Biochemist: Which surface of the target does the antibody cover?

Structural biologist: The target is a PIN domain nuclease from a Spirosomataceae toxin-antitoxin system. The Fv spans its N-terminus, an exposed loop, neighboring helices and the C-terminal stretch. All structures and effects here are predictions, with no binding measurements behind them.

Biochemist: The target sequence is: MAYLLDTHVVLWALDEENRLSEKSKSIISDPNSPCSVSIISFFEIAIKKKIGKLELSKSISEYIQELERIGITILPISDTALNCYEIIPYISGHGDPFDRLILATAMSESLVVISADEKFEKYKDIVKILW

The starting Fv is: VH: DVQLQESGPSLVKPSQTLSLTCSVTGDSITSNYLSWIRKFPGNRLEYMGYVSYSGSAYYNPSLKSRISITRDTSKNQYYLDLNSVTTEDTATYYCANLFLNYWGQGTLVTVSA VL: DIVLTQSPATLSVTPGNSVSLSCRASQSLGYFLHWYQQKSHESPRLLIKAALFRASGIPSRFSGSGSGTDFTLSINSVETEDFGMYFCQQRYDPPLTFGGGTKLEIK

The two are predicted to dock like this:
């Protein structure tokens, strides 16, 4: 089983472990559970930090190094993921491009999304979602 | 360019332990995870398990009491041990990466008295 | 365990004709299904990933379709090199499981 962490889950895993569900915490801490993060999550983080909507204790590079140290892979944006992006329907009228690319990455790489966001549950016919 | 190569005995007696080695050369795509798969006579494929970058392993529940998958990072080698074999364990054994897009050539192991 | 049922078990075809191979899952997989080819005396080769996308180096005559519980591998204008075994494989729930295979053989 291989997993893709959404942006909030990445930040919680690094800085606010008590906000993880018991299931997500057990998966993320288990080396038998390959976990990945899309680089698009760090682009989203950079935007939010720049506009003052997110405060971080470390640089983005330091967060990435910490993820790599604990065995979490940083995924680039692949052309297959971009092709999947075109297939993903707009549910609820419109969608956040970051969330949609996370879903597209999960679809293209057969990754289970770990997210507390109820919006992702609407895509369960496309990818598997856990919390 | 990555190469995976299985090695070990081609004949094992019932009740003994089947032991195989996977040697990895080239790209280090398996440095994080390596899987074992077997194909029975009659073309049925079974996923056996994997070993992670930390040396911990996942095993198919059907094999859990009999299987051990380990690694030696200094040699870039990975090992499969299957205990208490029977003739039903006769199969071609493959090593592969986690996502099963790179496979070794396979090695046939016959379990016979 | 998730059961994948492939049909037909054997498919006889004259080169140049087109075929479709079926894989049905015991529960919904979304798109978490892959197709493999295995020719005699060779290792399995990934053909289609995530139900829809050809793996690198796979000829355009191969295509995948479907989602959920019903998946299809299509081969347009079968070539003599295409004969062999075809397996579907799921990565939705552990343990990873394979279908029983479809043998593609010359008519």
């Amino acid at each position: 089983m291989a997993y893709l962490l959404d942006t909030h889950v990445v930040l919680w895993a690094l800085d606010e472990e008590n906000r993880l569900s018991e299931k997500s915490k057990s998966i993320i801490s288990d080396p038998n559970s390959p976990c990945s993060v899309s680089i698009i999550s760090f682009f989203e983080i950079a935007i939010k930090k720049k506009i003052g909507k997110l405060e971080l204790s470390k640089s983005i590079s330091e967060y990435i190094q910490e993820l790599e140290r604990i065995g979490i892979t940083i995924l680039p944006i692949s052309d297959t993921a971009l092709n999947c992006y075109e297939i993903i329907p707009y549910i609820s009228g419109h969608g956040d491009p970051f969330d949609r690319l996370i879903l597209a990455t999960a679809m293209s790489e057969s990754l289970v999304v770990i997210s507390a966001d109820e919006k992702f549950e609407k895509y369960k016919d496309i990818v598997k979602i856990l919390w | 360019d990555v190469q995976l190569q299985e090695s070990g005995p081609s004949l094992v007696k019932p009740s003994q332990t089947l032991s195989l080695t996977c040697s990895v050369t080239g790209d280090s795509i398996t440095s994080n995870y390596l899987s074992w798969i077997r194909k029975f006579p009659g073309n049925r494929l079974e996923y056996m398990g994997y070993v992670s970058y930390s040396g911990s392993a996942y095993y198919n529940p059907s094999l859990k009491s009999r299987i051990s998958i380990t690694r030696d990072t200094s040699k870039n080698q990975y090992y499969l041990d299957l205990n208490s074999v029977t003739t039903e364990d006769t199969a071609t054994y493959y090593c592969a990466n986690l996502f099963l897009n790179y496979w070794g050539q396979g090695t046939l192991v016959t379990v016979s008295a | 365990d998730i059961v994948l049922t492939q049909s037909p078990a054997t498919l006889s075809v004259t080169p140049g004709n087109s075929v479709s191979l079926s894989c049905r899952a015991s529960q919904s997989l979304g798109y978490f299904l892959h197709w493999y080819q295995q020719k005699s005396h060779e290792s399995p080769r990934l053909l289609i990933k995530a139900a829809l996308f050809r793996a690198s180096g796979i000829p355009s005559r191969f295509s995948g379709s479907g989602s959920g519980t019903d998946f299809t591998l299509s081969i347009n204008s079968v070539e003599t090199e295409d004969f062999g075994m075809y397996f579907c494989q799921q990565r939705y729930d552990p343990p990873l499981t394979f279908g029983g295979g479809t043998k593609l053989e010359i008519k």

Numbering is sequential along each chain, and residues without VH or VL belong to the target. What does VH S52→V do?

Structural biologist: It is strongly disfavored by the calculation. The CDR-H2 serine lies against P31, and with valine the model cannot place the antibody reliably. A branched side chain may crowd this loop.

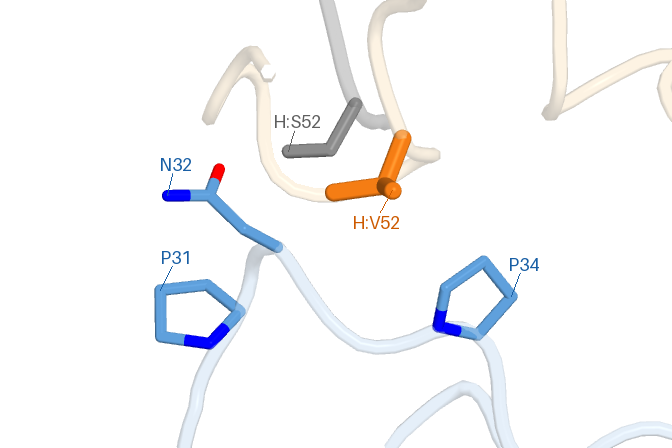
VH S52→V beside P31, N32 and P34, with the old side chain gray, the new one orange and target residues blue. Throughout, dashed lines are the polar contacts of just the one model drawn; the description keeps to bonds found in a majority of the models.

Biochemist: And VH Y33→L + VH S56→Q?

Structural biologist: Computed binding drops sharply, and no dependable complex emerges. VH Y33 in CDR-H1 hydrogen-bonds to the P31 backbone and rests against P34, while VH S56 only grazes P31 and N32. Leucine cannot make that bond, but either replacement could be responsible.

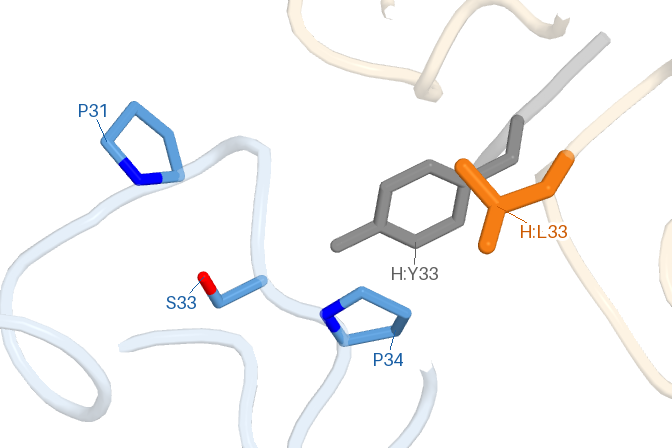
VH Y33→L near P31, S33 and P34.

Biochemist: What about VH A57→M?

Structural biologist: It underperforms in silico. Its backbone hydrogen bond to N32 survives, but VH Y50 loses its packing against N32, and VH Y53 its contacts with P31 and the I70 backbone. The longer side chain probably shifts CDR-H2.

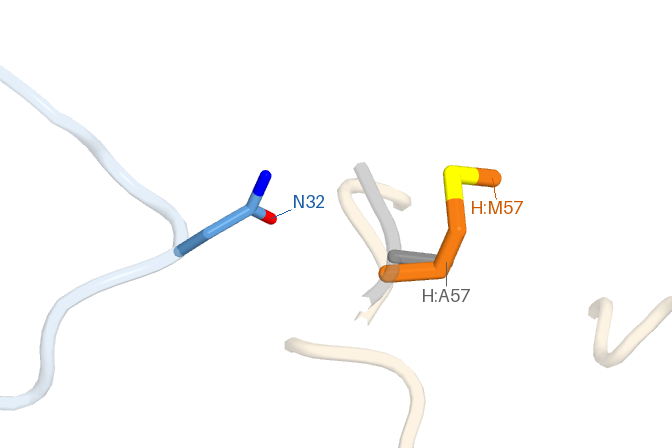
VH A57→M beside N32.

Biochemist: How does VH Y53→L + VL Y31→N fare?

Structural biologist: It is a much poorer predicted binder, with an uncertain placement. VH Y53 contacts P31, G71 and the I70 backbone, and VL Y31 in CDR-L1 covers M107 and I126. Losing either ring could matter.

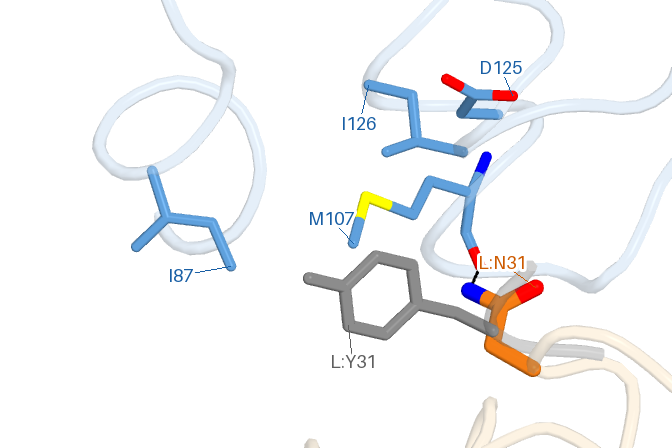
VL Y31→N near I87, M107, D125 and I126.

Biochemist: And VL P94→N?

Structural biologist: Computed binding rises substantially, making this the working design. The CDR-L3 proline merely touches M1; asparagine keeps that contact and hydrogen-bonds to the M1 backbone, which plausibly helps anchor the N-terminus. Elsewhere, VL R91 meets S110, and VH S52 takes over from VH Y33 in bonding to P31.

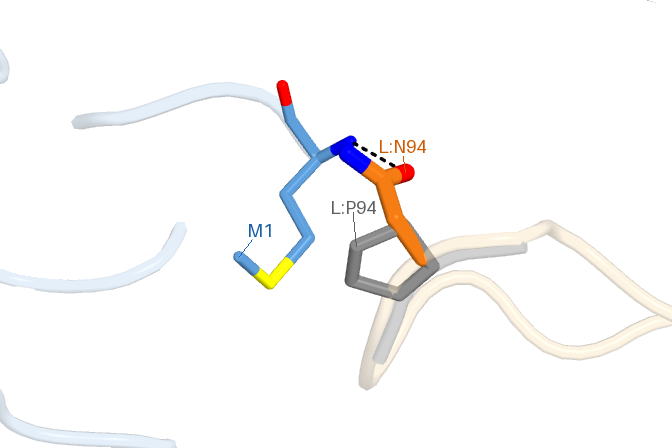
VL P94→N beside M1.

Biochemist: What happens with VL Y31→G + VL Y92→F?

Structural biologist: The calculation heavily disfavors the pair and settles on no trustworthy arrangement. Glycine removes the ring covering M107 and I126. VL Y92 meets K128 through packing and a backbone hydrogen bond, both of which phenylalanine could keep, so I suspect the glycine, without proof.

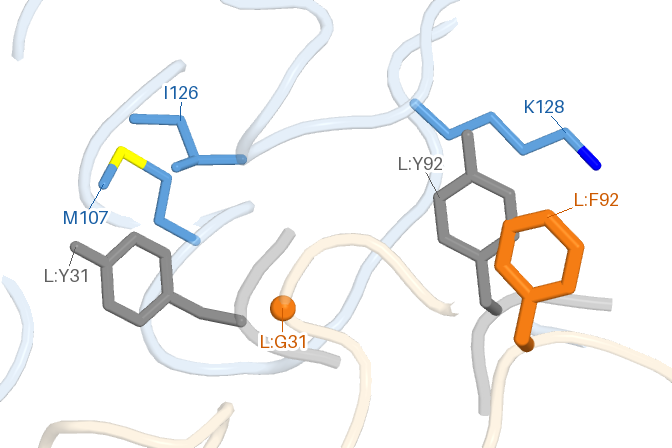
VL Y31→G + VL Y92→F near M107, I126 and K128.

Biochemist: And VL G30→F + VL D93→K?

Structural biologist: This design underperforms badly in silico, leaving the docking unresolved. VL G30 only brushes D125 and I126, whereas VL D93 touches M1 and forms a salt bridge with K128. Lysine might repel K128, or phenylalanine might be too bulky.

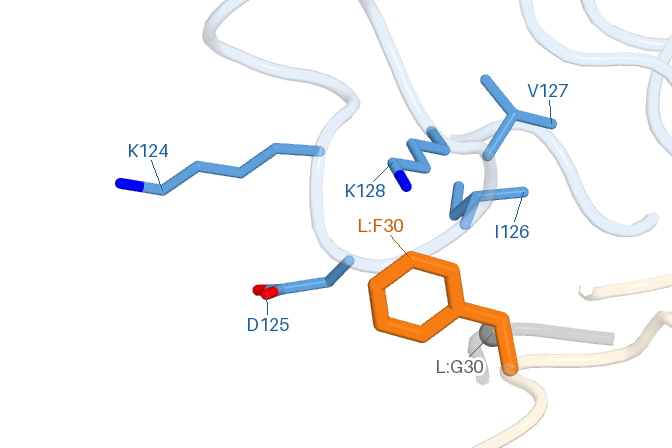
VL G30→F beside the stretch from K124 to K128.

Biochemist: What does VL G30→L do?

Structural biologist: Computed binding is essentially unchanged, so the working design stays. Leucine reaches D125, I126 and V127, but VL Y31 loses a backbone hydrogen bond to I126 and VL F32 leaves V112. Gains and losses may cancel.

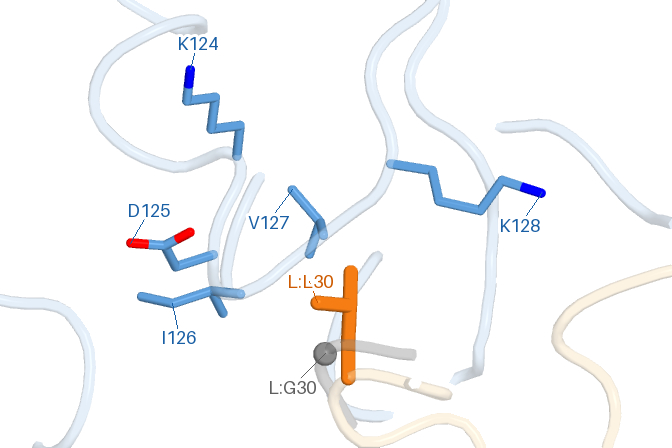
VL G30→L near D125, I126 and V127.

Biochemist: How about VH L98→F + VH N101→E + VL F32→Y + VL F53→L?

Structural biologist: The set is favored by the calculation and becomes the working design. In CDR-H3, VH F98 adds M1 and A2 to leucine's contact with P34, while VH 101 makes no lasting contact before or after. VL Y32 stays against S110, L111 and V127, trades V112 for K128, and hydrogen-bonds to the L111 and K128 backbones. In CDR-L2, VL L53 keeps C84 and exchanges T80 for S108.

The added ring and hydroxyl are attractive explanations, but no replacement is isolated.

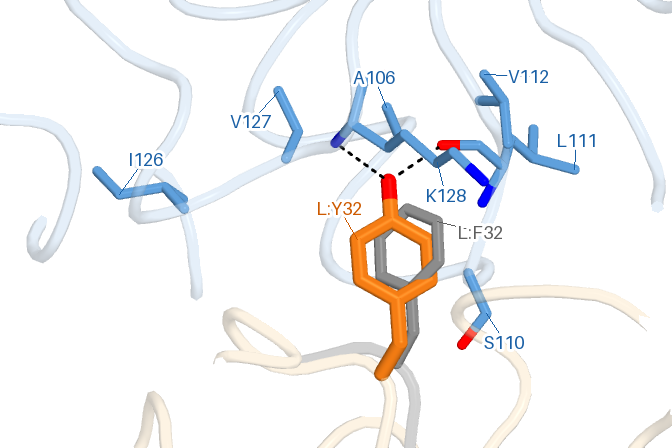
VL F32→Y among S110, L111, V112, V127 and K128.

Biochemist: And VL G30→L + VL L33→F?

Structural biologist: This is a better predicted binder, and both replacements enter the working design. Leucine again lies along D125, I126 and V127, while neither residue at VL 33 steadily touches the target. Since leucine alone was neutral earlier, the gain may involve VL F33 shaping CDR-L1, or the changed background.

The contacts leave this open: the salt bridge from VL D93 to K128 disappears, VH F98 and VL N94 lose packing against M1, and VH E101 approaches the like-charged E109.

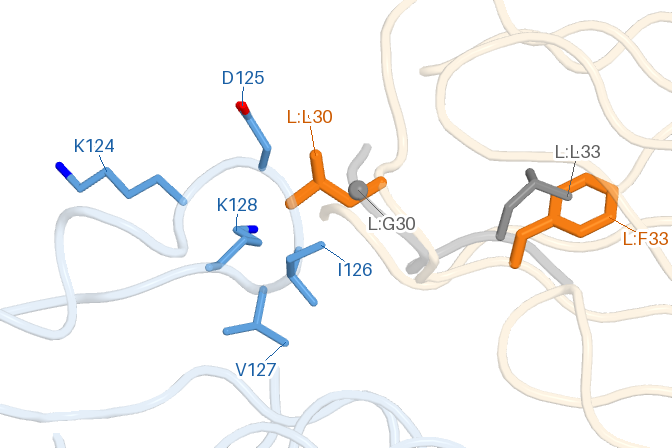
VL G30→L + VL L33→F near D125, I126 and V127.

Biochemist: What about VH F98→R + VL Y32→I?

Structural biologist: Computed binding falls steeply, and the model finds no convincing fit. Arginine puts a charge where phenylalanine meets nonpolar A2 and P34. Isoleucine lacks the ring and hydroxyl that suit the site around L111 and K128. Either could be costly.

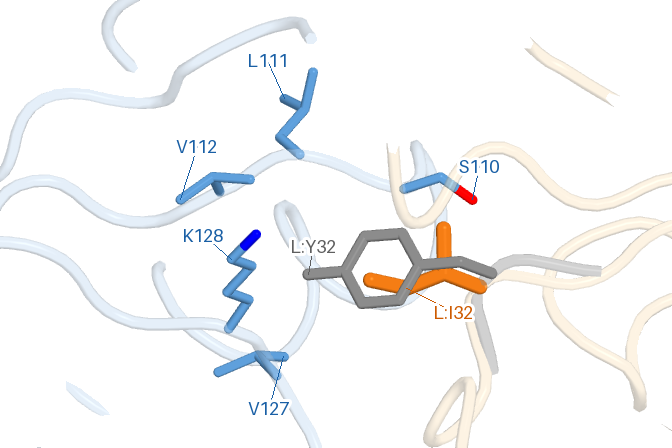
VL Y32→I among S110, L111, V127 and K128.

Biochemist: And VH L34→W?

Structural biologist: It performs about equally in silico and is not kept. Neither side chain maintains a target contact, which may explain the indifference, although VH S52 and VH S54 slip away from P31.

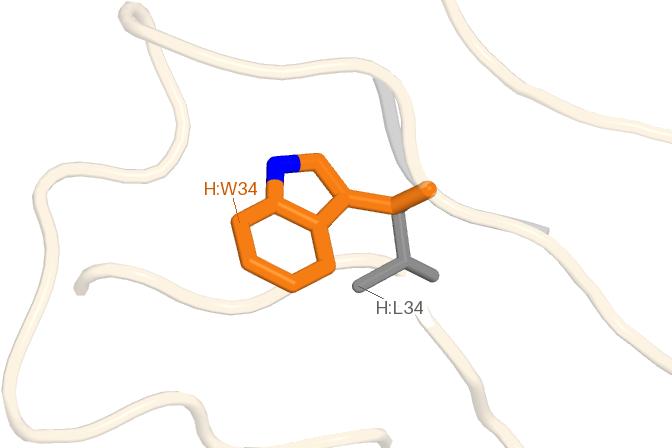
VH L34→W, with no target residue close enough to draw.

Biochemist: How does VH Y33→I + VL Y92→A fare?

Structural biologist: It is disfavored by the calculation. Isoleucine still touches P34 but loses the hydrogen bond to P31. Alanine retains the backbone bond to K128 without the ring's packing. VH Y50, VH S52 and VH Y53 also lose packing around P31 and N32.

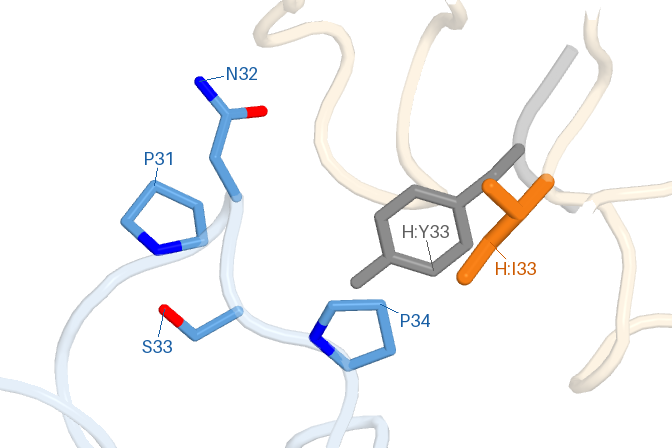
VH Y33→I beside the loop from P31 to P34.

Biochemist: And VH Y33→I alone?

Structural biologist: Computed binding goes down here too, so this replacement suffices for a loss. The same CDR-H2 packing disappears, even though VH S52 gains a hydrogen bond to P31. The earlier VL P94→N design improved without the tyrosine's hydrogen bond, so the ring may matter by supporting its neighbors.

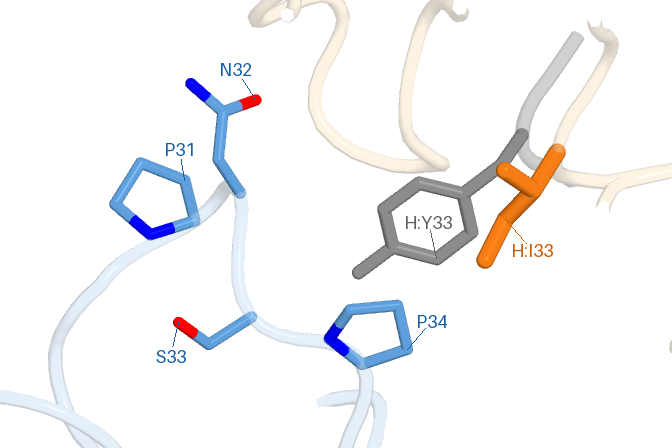
VH Y33→I alone, near P31, N32, S33 and P34.

Biochemist: Which design comes out best overall?

Structural biologist: The one carrying VH L98→F + VH N101→E + VL G30→L + VL F32→Y + VL L33→F + VL F53→L + VL P94→N. It is a far better predicted binder than the start, with a confidently modelled interface.

Its sequence is: VH: DVQLQESGPSLVKPSQTLSLTCSVTGDSITSNYLSWIRKFPGNRLEYMGYVSYSGSAYYNPSLKSRISITRDTSKNQYYLDLNSVTTEDTATYYCANFFLEYWGQGTLVTVSA VL: DIVLTQSPATLSVTPGNSVSLSCRASQSLLYYFHWYQQKSHESPRLLIKAALLRASGIPSRFSGSGSGTDFTLSINSVETEDFGMYFCQQRYDNPLTFGGGTKLEIK

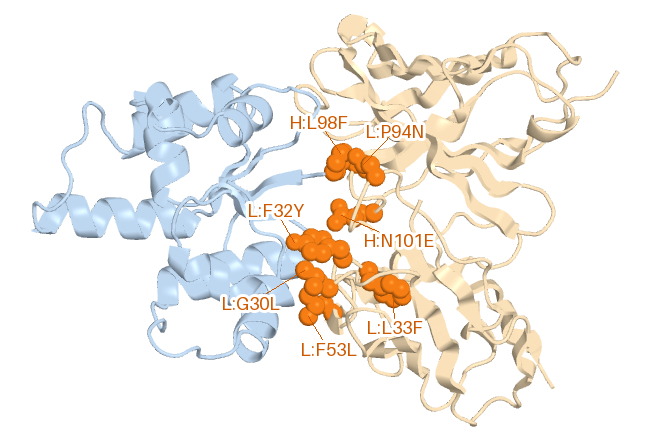
The final complex, with the target pale blue, the binder pale orange and side chains that differ from the start as orange spheres.

Biochemist: So what does this target want from a binder?

Structural biologist: Around the P31 to P34 loop, the predictions favor tyrosine at VH 33 and small residues at VH 52 and VH 57. At the N-terminus, they favor asparagine at VL 94, although its M1 contacts do not persist in the final model.

With less certainty, because the replacements came in groups, they favor aromatics at VH 53 against P31, VH 98 against A2 and P34, and VL 31 against M107 and I126. The same goes for tyrosine at VL 32, bonding to the L111 and K128 backbones. Leucine is accommodated at VL 30.

They argue against enlarging VH 52 or VH 57 and stripping away those rings, and tentatively against positive charge at VH 98 or at VL 93, near K128.